The starting design was a 66-residue minibinder that laid two helices against a DUF721 domain-containing protein from Pseudomonadota.

Target sequence: MPHDPTRRHHPVTLAQAAEQSPSLSRLLHLVQASSQRLDLVRSQLPPSLRSAVSAGPLEDGQWCLLVRGNAAAAKLRQLLPALQAHLRTKGCEVGQIRIKVQNDWT

Starting binder: DTDRERLKAFKLLLRYAQKTAKTLRPYVGTGDEDRWFNKHYEIFLNGIAEVERMIAETERKIAAAQ

Every structure here was predicted, and every verdict on binding was computed from those models rather than measured.

The binder covered two neighboring surfaces. On the target's helical region, binder F10, L13, A17, F44 and V51 lay against a hydrophobic stretch that included target L24, L27, L28 and V31. On the target's strands, binder Y27, W36 and F37 spread across target P57, C64, L66 and K100, while binder D34 formed a salt bridge with that lysine. Each mutant was made from, and compared with, the best design so far, called the incumbent.

## Mutant 1: D1N+L12V

D1N+L12V left the modelled interaction about the same, and the starting design remained the incumbent. Binder D1 had only grazed target H9, and L12 had rested on target L14; neither replacement held a steady contact. Binder Y16 meanwhile picked up target V31, which may have offset the loss.

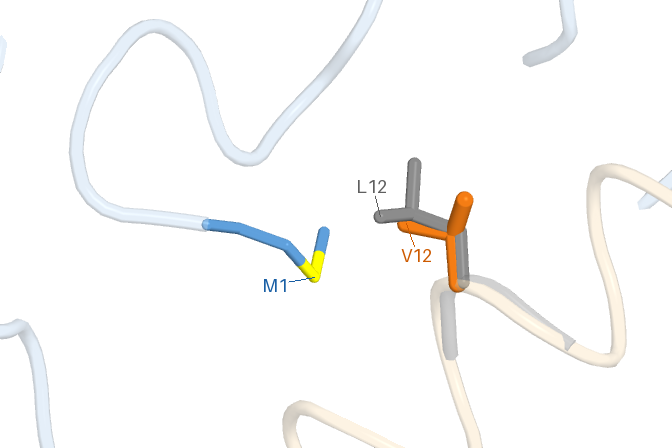
L12V with target M1, the old binder overlaid on the new pose; in close-ups the old side chain is gray, the new one orange and target residues blue. Dashes in these pictures mark polar contacts in a single prediction; the text follows the consensus of the predictions, so the two can differ.

## Mutant 2: D34G

D34G brought a predicted loss and was dropped. Glycine removed the carboxylate that had paired with target K100, and the binder could no longer be placed with confidence. The missing salt bridge was a likely cause, although glycine's flexibility could also have loosened the second helix.

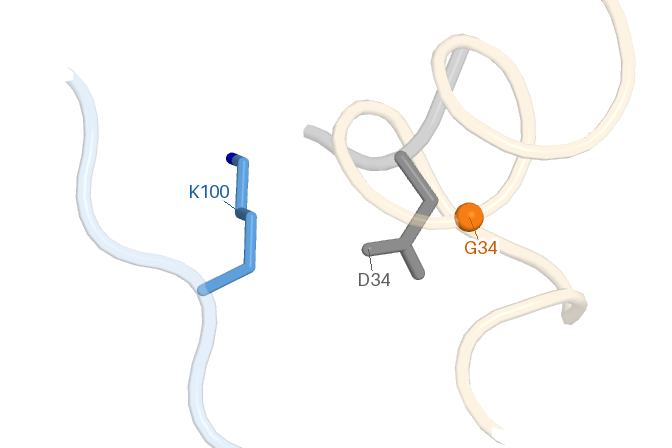
D34G shown with target K100.

## Mutant 3: L13I+V51M

With L13I+V51M, predicted binding held level, so the incumbent stayed. Binder residue 13 traded target L27 and L28 for L14, while M51 lay against target L24 as valine had. A few contacts elsewhere disappeared, including the hydrogen bond from binder H40 to target E59. This patch seemed to accept more than one hydrophobic shape.

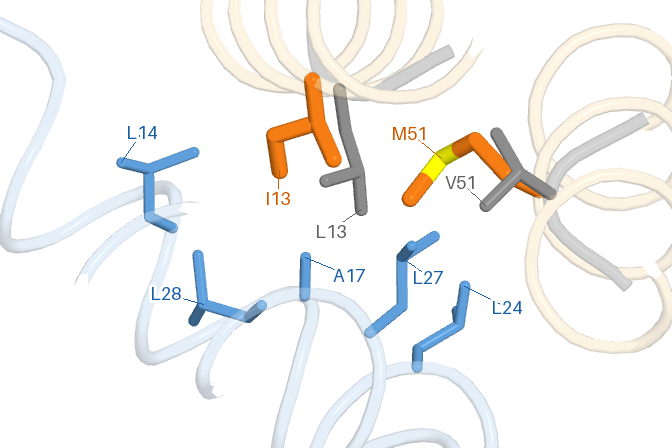
L13I+V51M among target L14, A17, L24, L27 and L28.

## Mutant 4: A9L+F37K

A9L+F37K underperformed in silico and was set aside. Binder A9 had skimmed target V12, T13, L14 and A17, whereas F37 had nestled among target P57, C64, L66 and K100. The mutant gave no reliable pose. Putting a positive charge on a largely nonpolar patch, beside another lysine, plausibly hurt, but crowding by the new leucine could not be excluded.

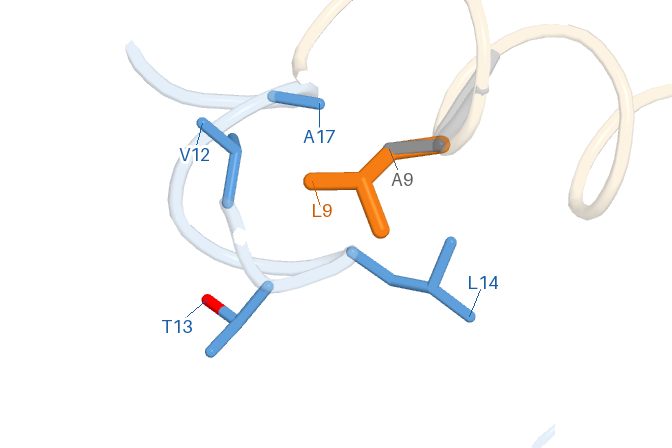
A9L with target V12, T13, L14 and A17, the mutant overlaid on the earlier design's pose.

## Mutant 5: D34Q+I43E

The modelled interaction got weaker with D34Q+I43E, which was not kept. Neutral glutamine could not reproduce the salt bridge to target K100, and glutamate put a charge where binder I43 had leaned on target R26 and L30. Either might have mattered, and the pose was too uncertain to show new contacts.

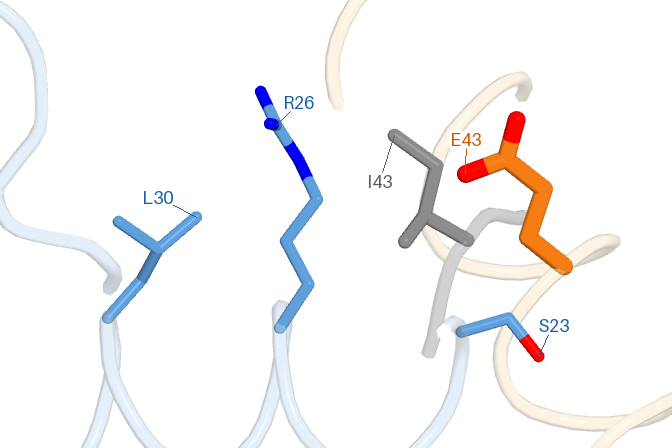
I43E beside target S23, R26 and L30.

## Mutant 6: L24W

L24W produced a large predicted gain and became the incumbent. Leucine at this position in the binder's first helix had hardly reached target A55, G56, P57 and L66. Tryptophan settled against the last three and hydrogen-bonded to the backbone of target A55. Its broad ring and NH donor apparently suited a strand surface offering both nonpolar area and a backbone carbonyl. Elsewhere, binder P26 met target Q102, and binder H40 lost its hydrogen bond to target E59.

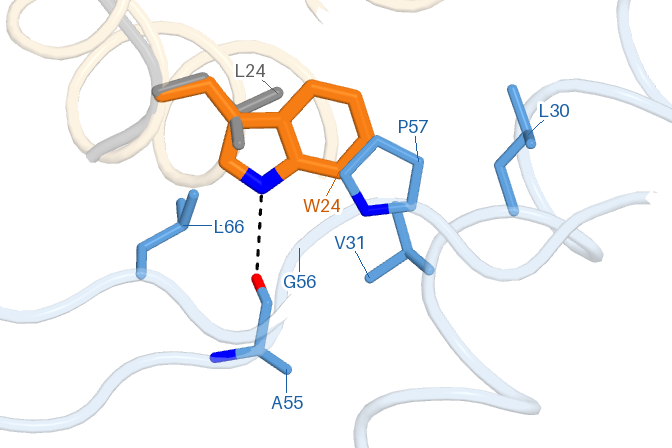
L24W with target L30, V31, A55, G56, P57 and L66.

## Mutant 7: F10L+E50Q

F10L+E50Q outperformed the incumbent in silico and was carried forward with L24W. Binder F10 had contacted target A17, Q20 and L24, of which leucine kept only L24. In the second helix, binder Q50 retained target S23 but left target L24, and binder M54 parted from target Q20. These shrinking contacts did not explain the gain, and neither mutation was tested alone.

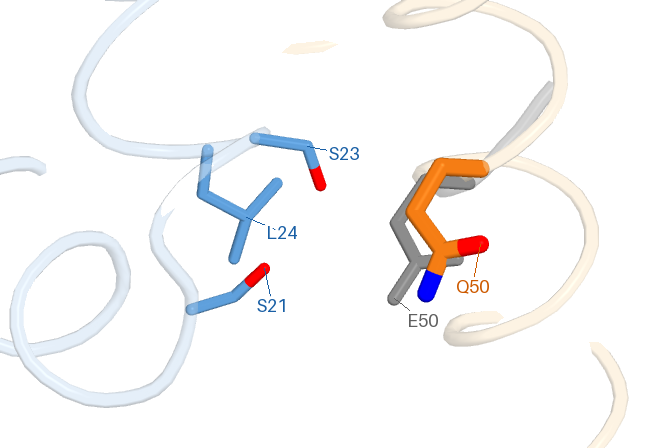
E50Q next to target S21, S23 and L24.

## Mutant 8: W36Y

A predicted loss followed W36Y, so tryptophan stayed. Binder W36 had spanned target P57, Q62, C64 and R98. Tyrosine packed only against Q62, though it hydrogen-bonded to the backbone of target E59 and Q62, and binder H40 regained its bond to E59. The added hydrogen bonds apparently did not repay the lost coverage of the larger ring.

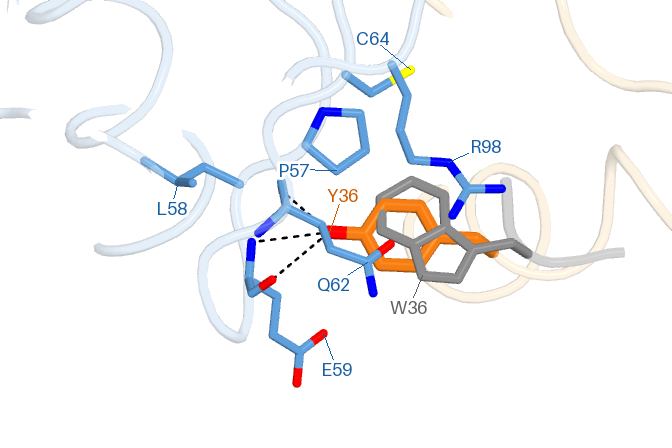
W36Y amid target P57, L58, E59, Q62, C64 and R98.

## Mutant 9: Y16K+T23I

Y16K+T23I made no real difference to predicted binding and was not adopted. Binder K16 still rested on target V31, presumably through its hydrocarbon stem, and I23 remained as marginal to target S54 and L66 as threonine had been. A new hydrogen bond from binder Q50 to target S23 brought no net benefit.

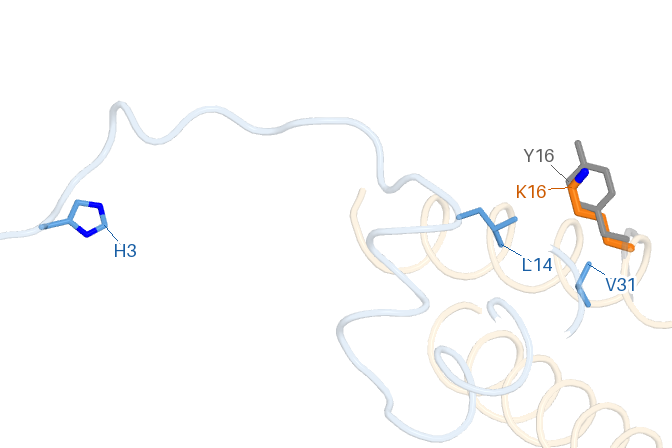
Y16K with target H3, L14 and V31.

## Mutant 10: L13I+I43T

L13I+I43T roughly tied in silico, leaving the incumbent in place. Binder I13 kept target L24 and exchanged L27 and L28 for L14, while threonine at binder position 43 lost touch with target R26. Elsewhere the binder gained contacts with target E59 and D60, and its F44 left target L30. The packing of binder I43 therefore looked dispensable in this setting.

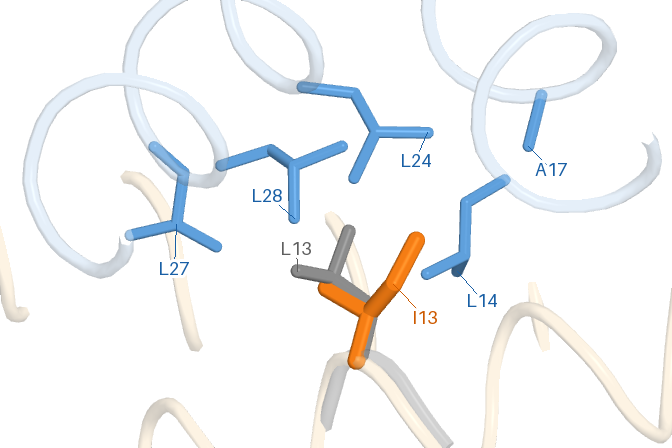
L13I among target L14, A17, L24, L27 and L28.

## Mutant 11: Y27W+D34L

Y27W+D34L made the modelled interaction much weaker and was rejected. Binder Y27 had lain along target L66, V67, K100, V101 and Q102, with its backbone hydrogen-bonded to K100. Tryptophan kept much of that packing but lost the bond, and leucine abolished the salt bridge to the same lysine. Binder W24 also slipped off target L66. New hydrogen bonds from binder T30 and D32 suggested a local rearrangement that failed to compensate.

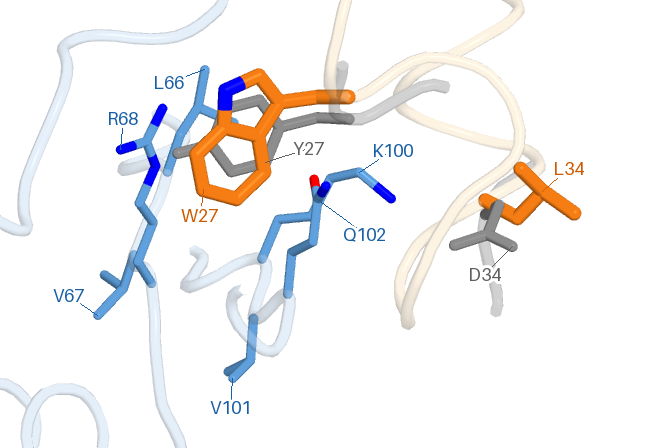
Y27W+D34L with target L66, V67, R68, K100, V101 and Q102.

## Mutant 12: Y27V+I48F

Y27V+I48F suffered a large predicted loss, and the incumbent stood. Valine at binder position 27 reached only target K100 and Q102, giving up L66, V67, V101 and the backbone hydrogen bond. Binder residue 48 merely brushed target L27 before and after. Removal of the tyrosine was thus the likelier cause, though it was not isolated.

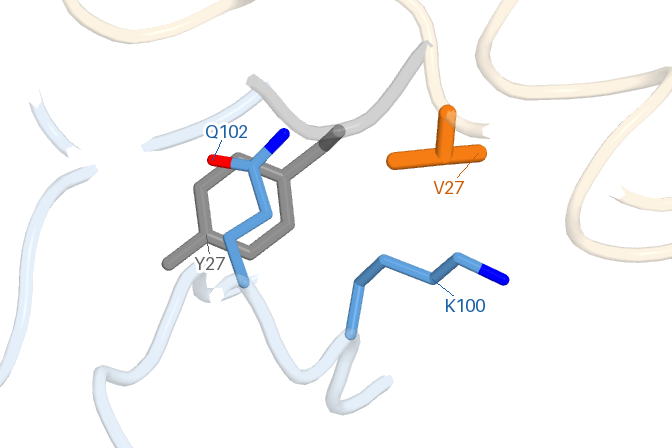
Y27V with target K100 and Q102, the old binder overlaid on the new pose.

## Mutant 13: L13M+W24L

L13M+W24L underperformed by a wide margin in silico and was discarded. Binder M13 preserved contacts with target L24, L27 and L28 and added L14. Returning binder position 24 to leucine forfeited the hydrogen bond to target A55 and close packing on target G56, P57 and L66. Given the effect of L24W alone, this reversal probably accounted for the decline.

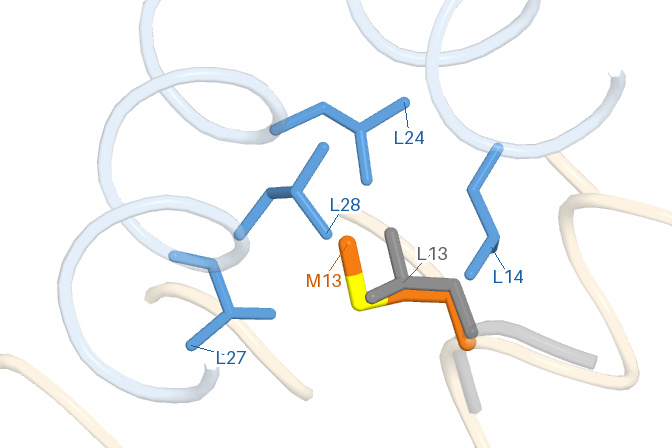
L13M beside target L14, L24, L27 and L28.

## Mutant 14: D34E+I43V

Predicted binding weakened with D34E+I43V, and neither mutation was retained. Binder E34 still formed a salt bridge with target K100, V43 still lay on target R26, and binder Q50 gained a hydrogen bond to target S21. The contacts offered no clear explanation, although the longer glutamate may have paired with the lysine less comfortably.

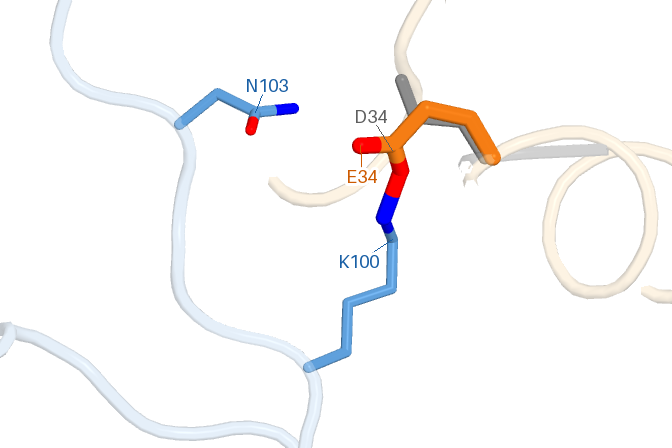
D34E with target K100 and N103.

## Mutant 15: A17L+F44A

The modelled interaction became much stronger with A17L+F44A, which took over as the incumbent. Leucine at binder position 17 kept alanine's contact with target L27. On the other helix, binder F44 had covered target L27, L30 and V31, whereas alanine scarcely reached L27. Binder L10 and L13 gained target A17, and L13 also moved from target L27 to L14. Shifting bulk between the binder's helices may have let it sit more snugly, but neither mutation could be credited alone.

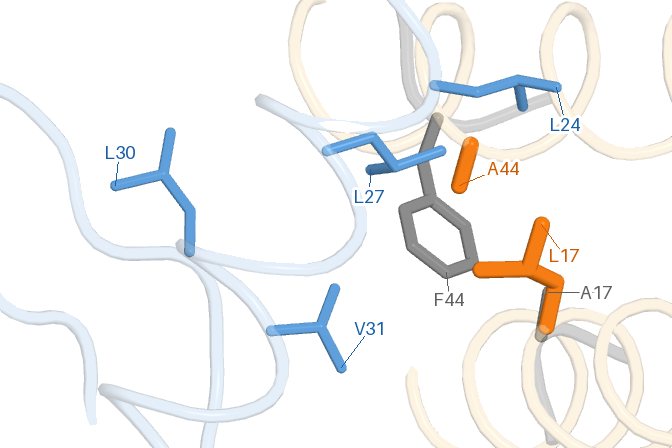
A17L+F44A with target L24, L27, L30 and V31.

## Mutant 16: W24V+Y27M

W24V+Y27M led to a steep predicted loss and was not carried forward. Binder W24 had contacted target V31, A55, G56, P57 and L66, while binder Y27 had covered target L66, V67 and K100 through Q102. Without the two rings, no trustworthy pose emerged, consistent with their anchoring the binder on the strands.

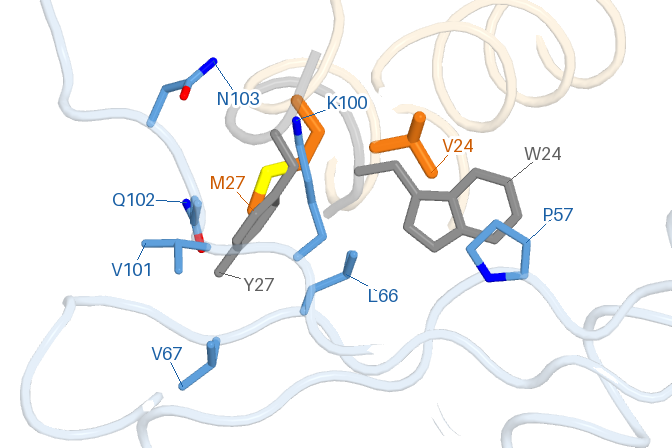
W24V+Y27M with target P57, L66, V67, K100, V101, Q102 and N103.

## The overall best and what the predictions favored

The best design carried F10L+A17L+L24W+F44A+E50Q. It far outperformed the start in silico, and its interface was predicted with confidence.

Final binder: DTDRERLKALKLLLRYLQKTAKTWRPYVGTGDEDRWFNKHYEIALNGIAQVERMIAETERKIAAAQ

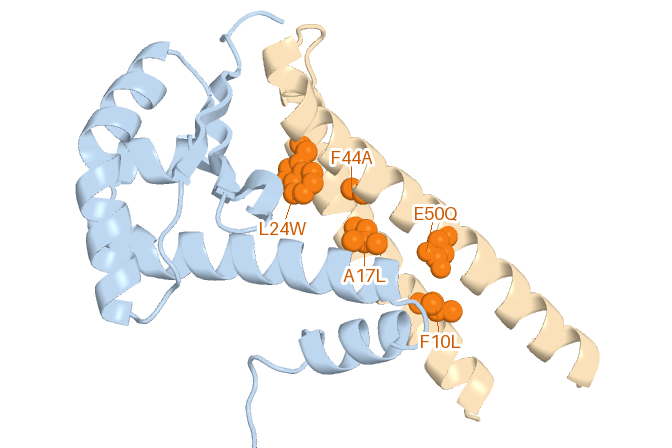
The whole final complex, with the target pale blue, the binder pale orange and side chains that differ from the start as orange spheres.

On the target's strands, the predictions favored a cluster of aromatic side chains. The clearest case was tryptophan at binder position 24, covering target G56, P57 and L66 while bonding to the backbone of A55. Tryptophan was also preferred to tyrosine at binder position 36. Binder Y27 and F37, both against target L66 and K100, looked worth keeping, though that evidence came from paired mutations. Beside them, aspartate was favored at binder position 34 as the partner of target K100: every mutant that replaced it fared worse, even the one carrying glutamate.

On the target's helical region, the predictions favored medium-sized hydrophobic side chains, with binder L17 paired with a small A44, and binder L10 accompanied by a neutral Q50, which hydrogen-bonded to target S21 and S23 in the final design. Binder positions 13 and 51 tolerated other hydrophobic shapes, and positions 12, 16 and 23 accepted the substitutions tried.

The changes to avoid, on this computed evidence, were shrinking or swapping the strand-facing aromatics, placing a positive charge at binder position 37, and disturbing the aspartate that paired with target K100.